The target is the 50S ribosomal protein L7Ae/L30e/S12e/Gadd45 from Clostridiaceae.

Target sequence: MKNNEKFYNLLRIAKKAGALTEGYNRVENAIKNKKVFLVFISKELSINSQRKFKNYALKKEFYLIENAPLDDIGEFLGNSNIKVLGITDSSFSTSLKSLYIKD

Starting nanobody, numbered sequentially along its chain: QVQLVESGGGLVQAGGSLRLSCAASGFTSDSDVFAWFRRAPGKEREFVAYILELFGLIEYTDSVKGRFTISRDHAKNTVSLQMNSLRPEDTAVYYCAKFVLGSEDFLDYWGQGTRVTVSA

All structures and outcomes described here are computed predictions, not laboratory measurements.

How does F106S alter the way the binder recognises the target?

Result: Predicted recognition worsens sharply, and the starting design remains the incumbent, the best so far. In the binder's CDR3 loop, F106 rests against target K6, S95 and L99. With serine there, the binder cannot be placed reliably on the target. A small polar side chain probably cannot cover this helical surface as the phenyl ring does.

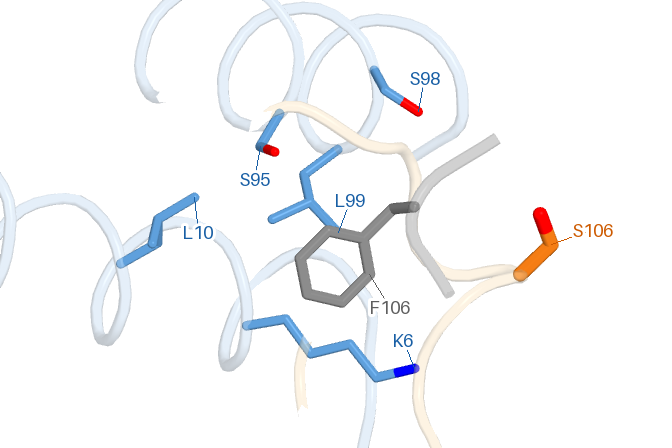
F106S is laid onto the earlier pose, with the old side chain in gray, the new one in orange and target K6, L10, S95, S98 and L99 in blue. These views use one predicted model apiece and draw its polar contacts as dashes; only those that persist from model to model count as bonds in the text.

Does Y50H do anything to binding at all?

Result: Yes, it weakens predicted binding, so the incumbent stays. The binder's Y50, in CDR2, lies against target I13, whereas the histidine variant has no dependable modelled position. Histidine is smaller and more polar than tyrosine, which may make it a poorer partner for isoleucine.

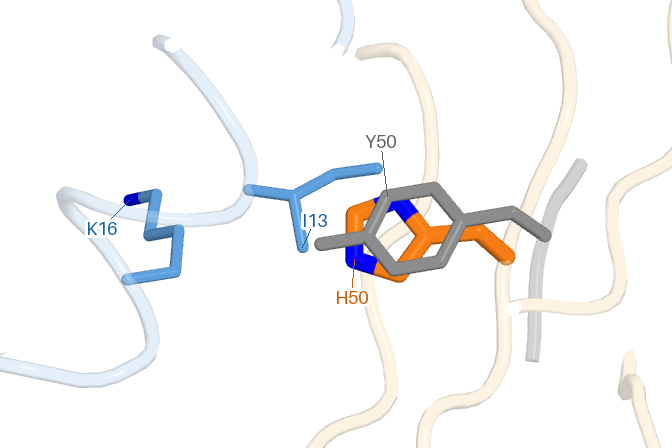
Y50H is shown beside target I13 and K16.

How does the G102N variant bind the target compared with the incumbent?

Result: It is predicted to bind more weakly, and glycine is kept. In CDR3, G102 forms a backbone hydrogen bond to target S95. Asparagine preserves it, adds a backbone hydrogen bond and packing with target S91, and hydrogen bonds to target T94. These added contacts do not explain the loss, though the loop may need glycine's flexibility.

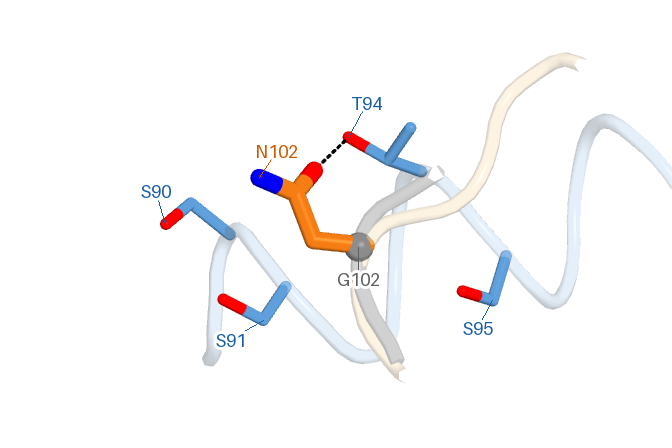
G102N appears with target S90, S91, T94 and S95.

Is the L54K variant expected to keep, gain or lose binding?

Result: It is expected to gain binding, and it becomes the incumbent. The binder's L54, in CDR2, has no lasting contact with the target. Lysine forms a salt bridge with D89 in a target loop, and the neighbouring binder residue F55 now also meets D89. The gain plausibly comes from turning an unused hydrophobic side chain into a partner for a nearby negative charge.

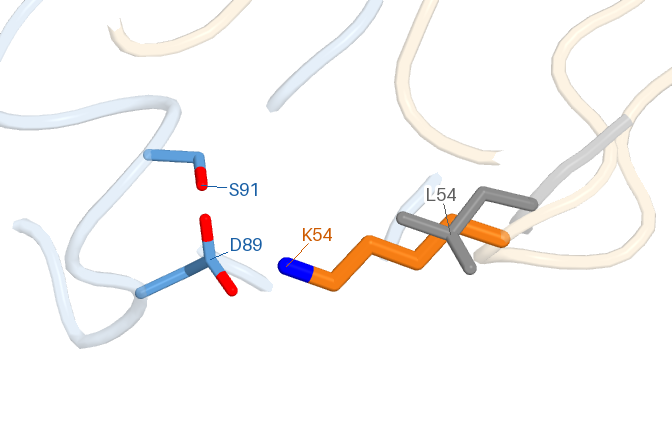
L54K is drawn with target D89 and S91.

How does F55Q change the binder's recognition of the target?

Result: Modelled recognition worsens, so the L54K design stays. The CDR2 ring of F55 lies against target A17, D89 and F92, while glutamine only grazes A17. The binder also loses the K54 bridge to target D89 and the L57 packing on target K16. Its F37 gains contact with target N9, but its E44 comes near the similarly charged target E5. The ring seems to steady the contacts around it.

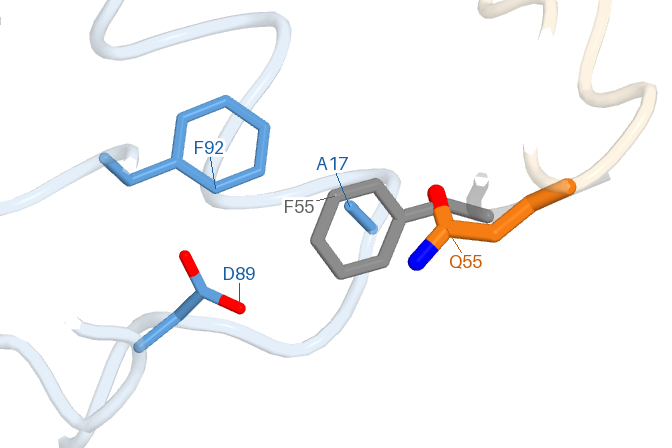
F55Q is shown with target A17, D89 and F92.

Does E59Y have any effect on binding?

Result: Yes, it weakens computed binding and is dropped. In the incumbent, E59 of CDR2 forms salt bridges with target R12 and K16 and lies along K16. Tyrosine keeps the packing but has no charge to pair with either residue, suggesting that this basic patch prefers an acidic partner.

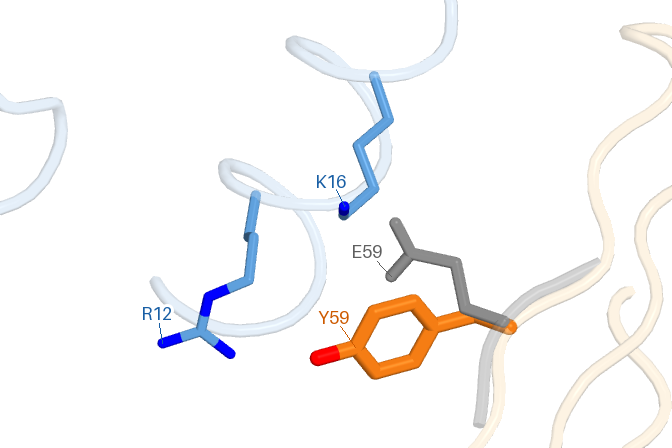
E59Y is pictured beside target R12 and K16.

Compared with the incumbent, how well does the F106V variant bind?

Result: It is predicted to bind about as well, and F106 is retained. In the incumbent, this CDR3 ring contacts target K6 and L99; valine contacts target S95 and L99. The salt bridge from binder K54 to target D89 disappears, with no clear net cost. Set beside the serine variant, this suggests that hydrophobic character matters more here than an aromatic ring.

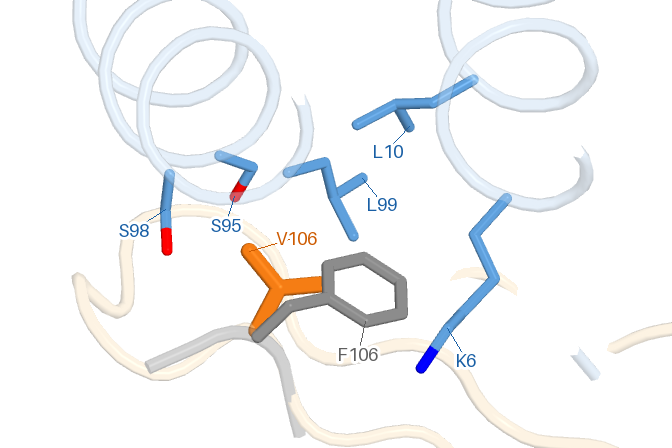
F106V appears among target K6, L10, S95, S98 and L99.

Should the F55D variant be expected to keep, gain or lose binding?

Result: It is predicted to lose a great deal, leaving the incumbent in place. No trustworthy complex emerges once aspartate replaces the ring that covers target A17, D89 and F92. Likely causes are the loss of hydrophobic packing and the arrival of a negative charge next to the target's own D89.

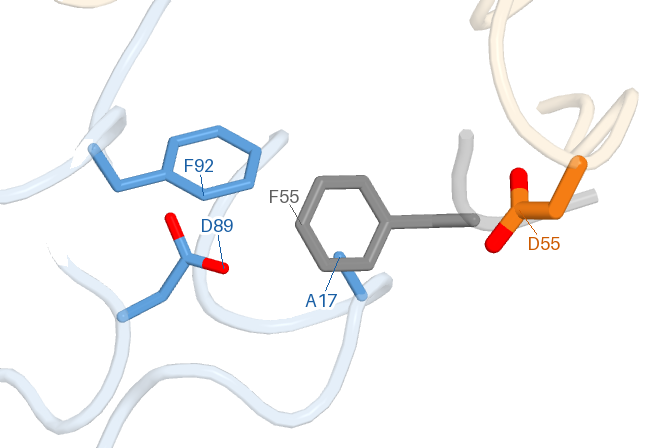
F55D is drawn beside target A17, D89 and F92.

What does F55S do to recognition of the target?

Result: Predicted recognition worsens, and the replacement is discarded. Serine keeps none of the ring's contacts with target A17, D89 and F92. As with glutamine, binder K54 loses its bridge to target D89 and binder L57 leaves target K16. New packing of binder F99 on target I13 and binder D108 on target K6 apparently fails to compensate.

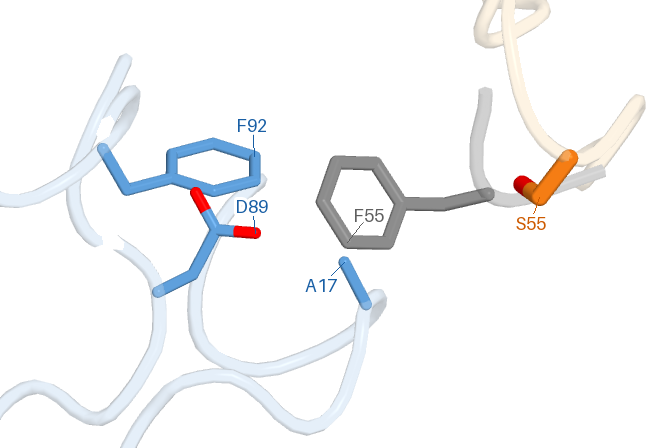
F55S is shown near target A17, D89 and F92.

Does L57Y make any difference to binding?

Result: Yes, it greatly weakens predicted binding, so leucine stays. The binder's L57, in CDR2, fits against target K16 and A17, but the tyrosine variant settles into no convincing arrangement. A long, rigid ring may be too bulky for a spot so close to the target helix.

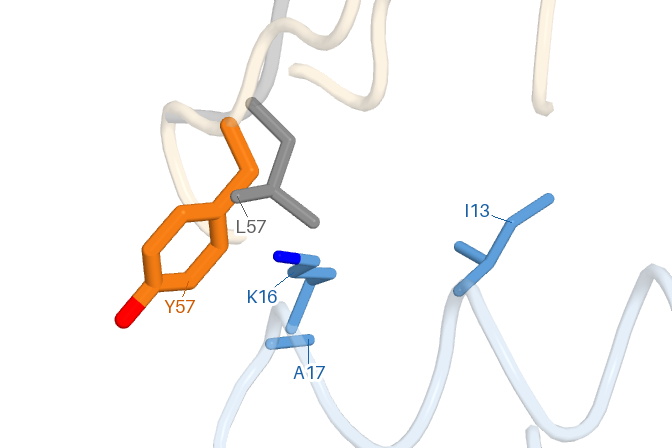
L57Y appears with target I13, K16 and A17.

How does binding by the L101W variant compare with the incumbent's?

Result: It is modelled as far weaker, and the incumbent holds. In CDR3, L101 nestles against target L10, S91 and F92. With tryptophan, the binder's placement is too uncertain to assign contacts. Since tryptophan is also hydrophobic, its size and shape are the likelier problem.

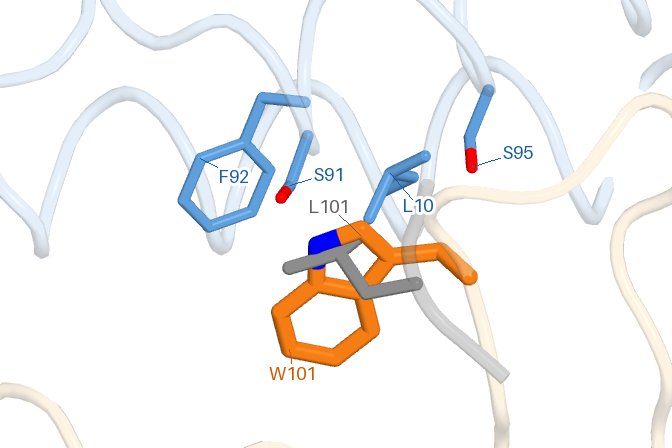
L101W is drawn with target L10, S91, F92 and S95.

Is the F55P variant likely to keep, gain or lose binding?

Result: A large loss is predicted, and proline is not adopted. The phenylalanine contacts with target A17, D89 and F92 give way to a complex that cannot be modelled with confidence. Proline lacks the reach of an aromatic ring and restricts the backbone, so it may also distort CDR2.

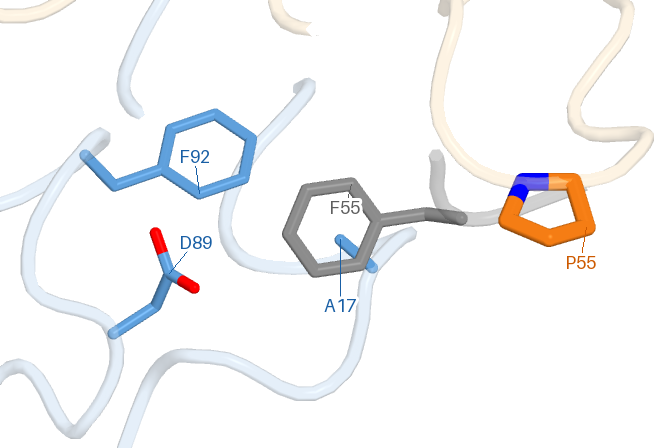
F55P is laid onto the earlier pose beside target A17, D89 and F92.

How does F55Y alter the way the binder recognises the target?

Result: Predicted recognition improves, making L54K+F55Y the incumbent. Tyrosine preserves the packing on target A17, D89 and F92 and adds a hydrogen bond to D89. The gain comes even though the salt bridges from binder K54 to target D89 and from binder E59 to target K16 are lost. Tyrosine appears to suit both parts of this patch, offering a ring to the nonpolar residues and a hydroxyl to the carboxylate.

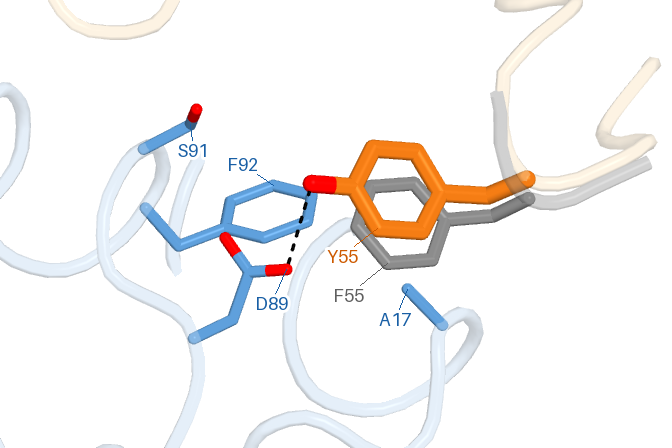
F55Y is shown with target A17, D89, S91 and F92.

Does L57Q do anything to binding?

Result: Yes, it weakens computed binding severely and is set aside. Leucine contacts target K16 and A17, while glutamine keeps only A17; binder L52 also comes to rest on target F92. The contact changes look modest for so large a loss. Together with the tyrosine variant, they suggest that this CDR2 position needs a nonpolar side chain of moderate size.

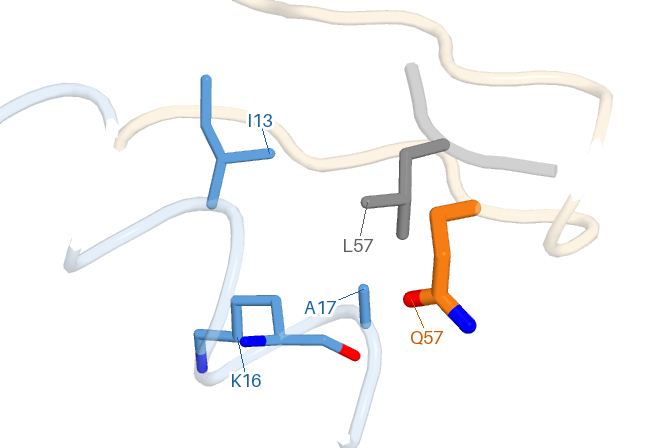
L57Q is pictured with target I13, K16 and A17.

How does the D105E variant bind relative to the incumbent?

Result: It is predicted to bind much as the incumbent does, so D105 stays. Either acid at this CDR3 position forms a salt bridge with target K102, and added packing of binder D108 on target K6 brings no clear benefit. With the charge preserved, a little extra length seems to matter little.

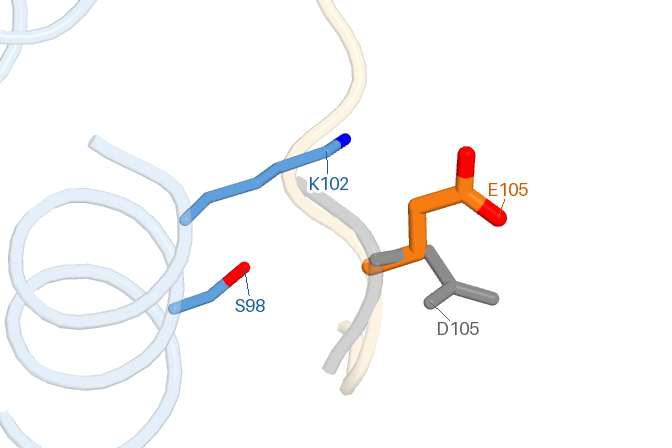
D105E appears beside target S98 and K102.

Is the V33I variant expected to keep, gain or lose binding?

Result: It is expected to gain, and V33I+L54K+F55Y becomes the incumbent. In CDR1, V33 makes no consistent target contact, while the slightly longer isoleucine just brushes target L10 and I13. CDR3 engages further too: binder S103 gains a backbone hydrogen bond to target S95, and binder F106 gains one to target K6 along with packing on target L10. The extra carbon may fill a small gap and help CDR3 settle.

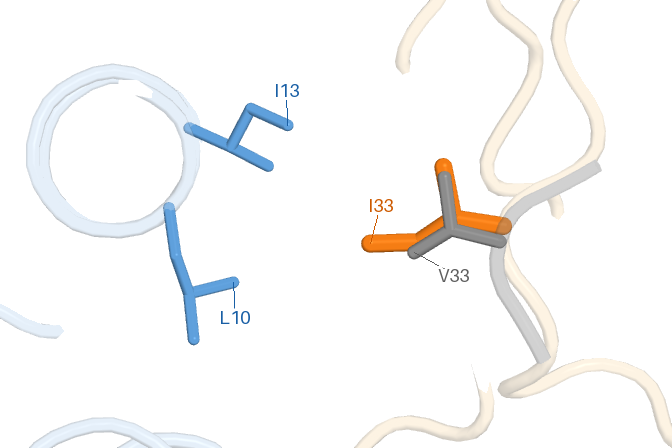
V33I is drawn with target L10 and I13.

How does E59D affect recognition of the target?

Result: Predicted recognition is essentially unchanged, and E59 is kept. In the incumbent, this CDR2 glutamate bridges to target R12 and lies against target K16; the shorter aspartate bridges to K16 instead. In CDR3, binder D105 takes over hydrogen bonding to target S98 from binder E104 and presses against target K102. Unlike tyrosine, either acid seems able to satisfy the basic patch.

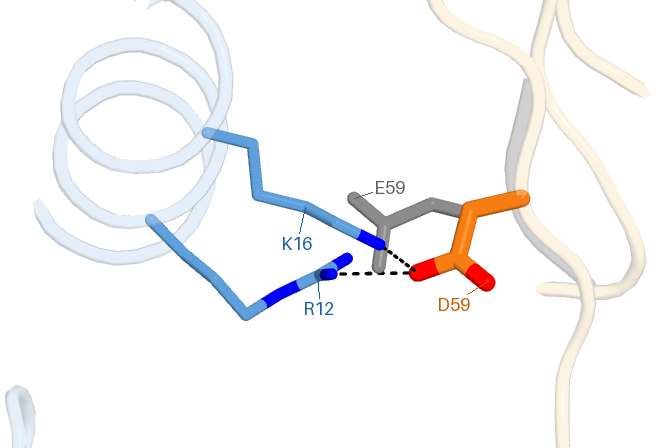
E59D is shown beside target R12 and K16.

Does L101K change binding at all?

Result: Yes, it weakens predicted binding drastically, and leucine is retained. The binder's L101 contacts target L10, S91 and F92, whereas the lysine variant yields no reliable binding geometry. Burying a charge among these largely nonpolar neighbours is probably costly. Taken with the tryptophan variant, this points to a site selective for both size and hydrophobicity.

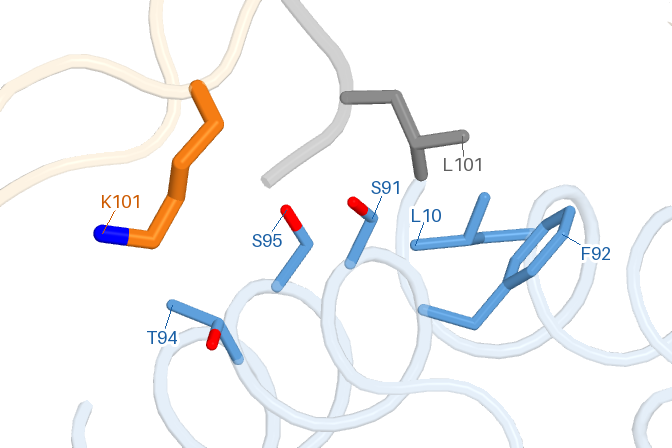
L101K is laid onto the earlier pose with target L10, S91, F92, T94 and S95.

The best design overall is V33I+L54K+F55Y. It is predicted to bind far better than the starting nanobody, and its interface is modelled with confidence.

Final sequence: QVQLVESGGGLVQAGGSLRLSCAASGFTSDSDIFAWFRRAPGKEREFVAYILEKYGLIEYTDSVKGRFTISRDHAKNTVSLQMNSLRPEDTAVYYCAKFVLGSEDFLDYWGQGTRVTVSA

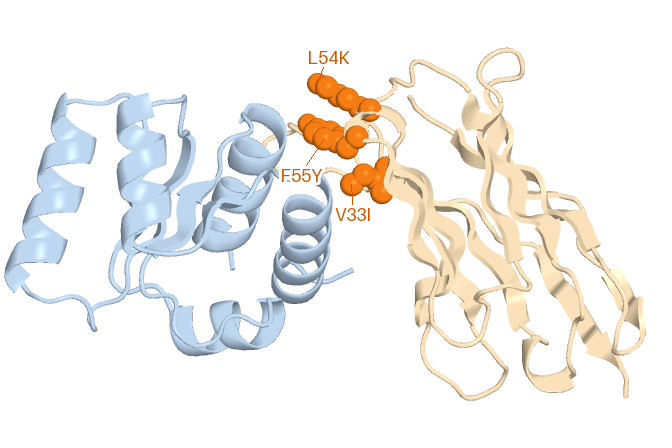
The whole final complex shows the target in pale blue and the binder in pale orange, with side chains that differ from the start as orange spheres.

For this target, the predictions favor a closely fitted hydrophobic centre. Binder L101 meets target L10 and F92, binder L57 lies on target K16 and A17, and binder Y50 covers target I13, with binder I33 lending light support. Binder position 106 needs a hydrophobic side chain facing target L99, and phenylalanine and valine serve similarly. Binder position 55 needs an aromatic ring, preferably tyrosine, which also hydrogen bonds to target D89.

Around that centre, the predictions favor complementary charge: an acid at binder position 59 for target R12 or K16, with either acid serving at position 105 opposite target K102. Lysine is preferred to leucine at binder position 54, although its salt bridge is absent from the final model. Binder D108 pairs with target K6, and binder F37 and F99 contact target M1, but no variant tests them.

The changes to avoid, by these predictions, are bulky rings at binder positions 57 and 101, glutamine at 57, lysine at 101, serine at 106, histidine at 50, and removal of the ring at 55 or the charge at 59. Glycine is favored over asparagine at 102, where more contacts do not bring tighter predicted binding.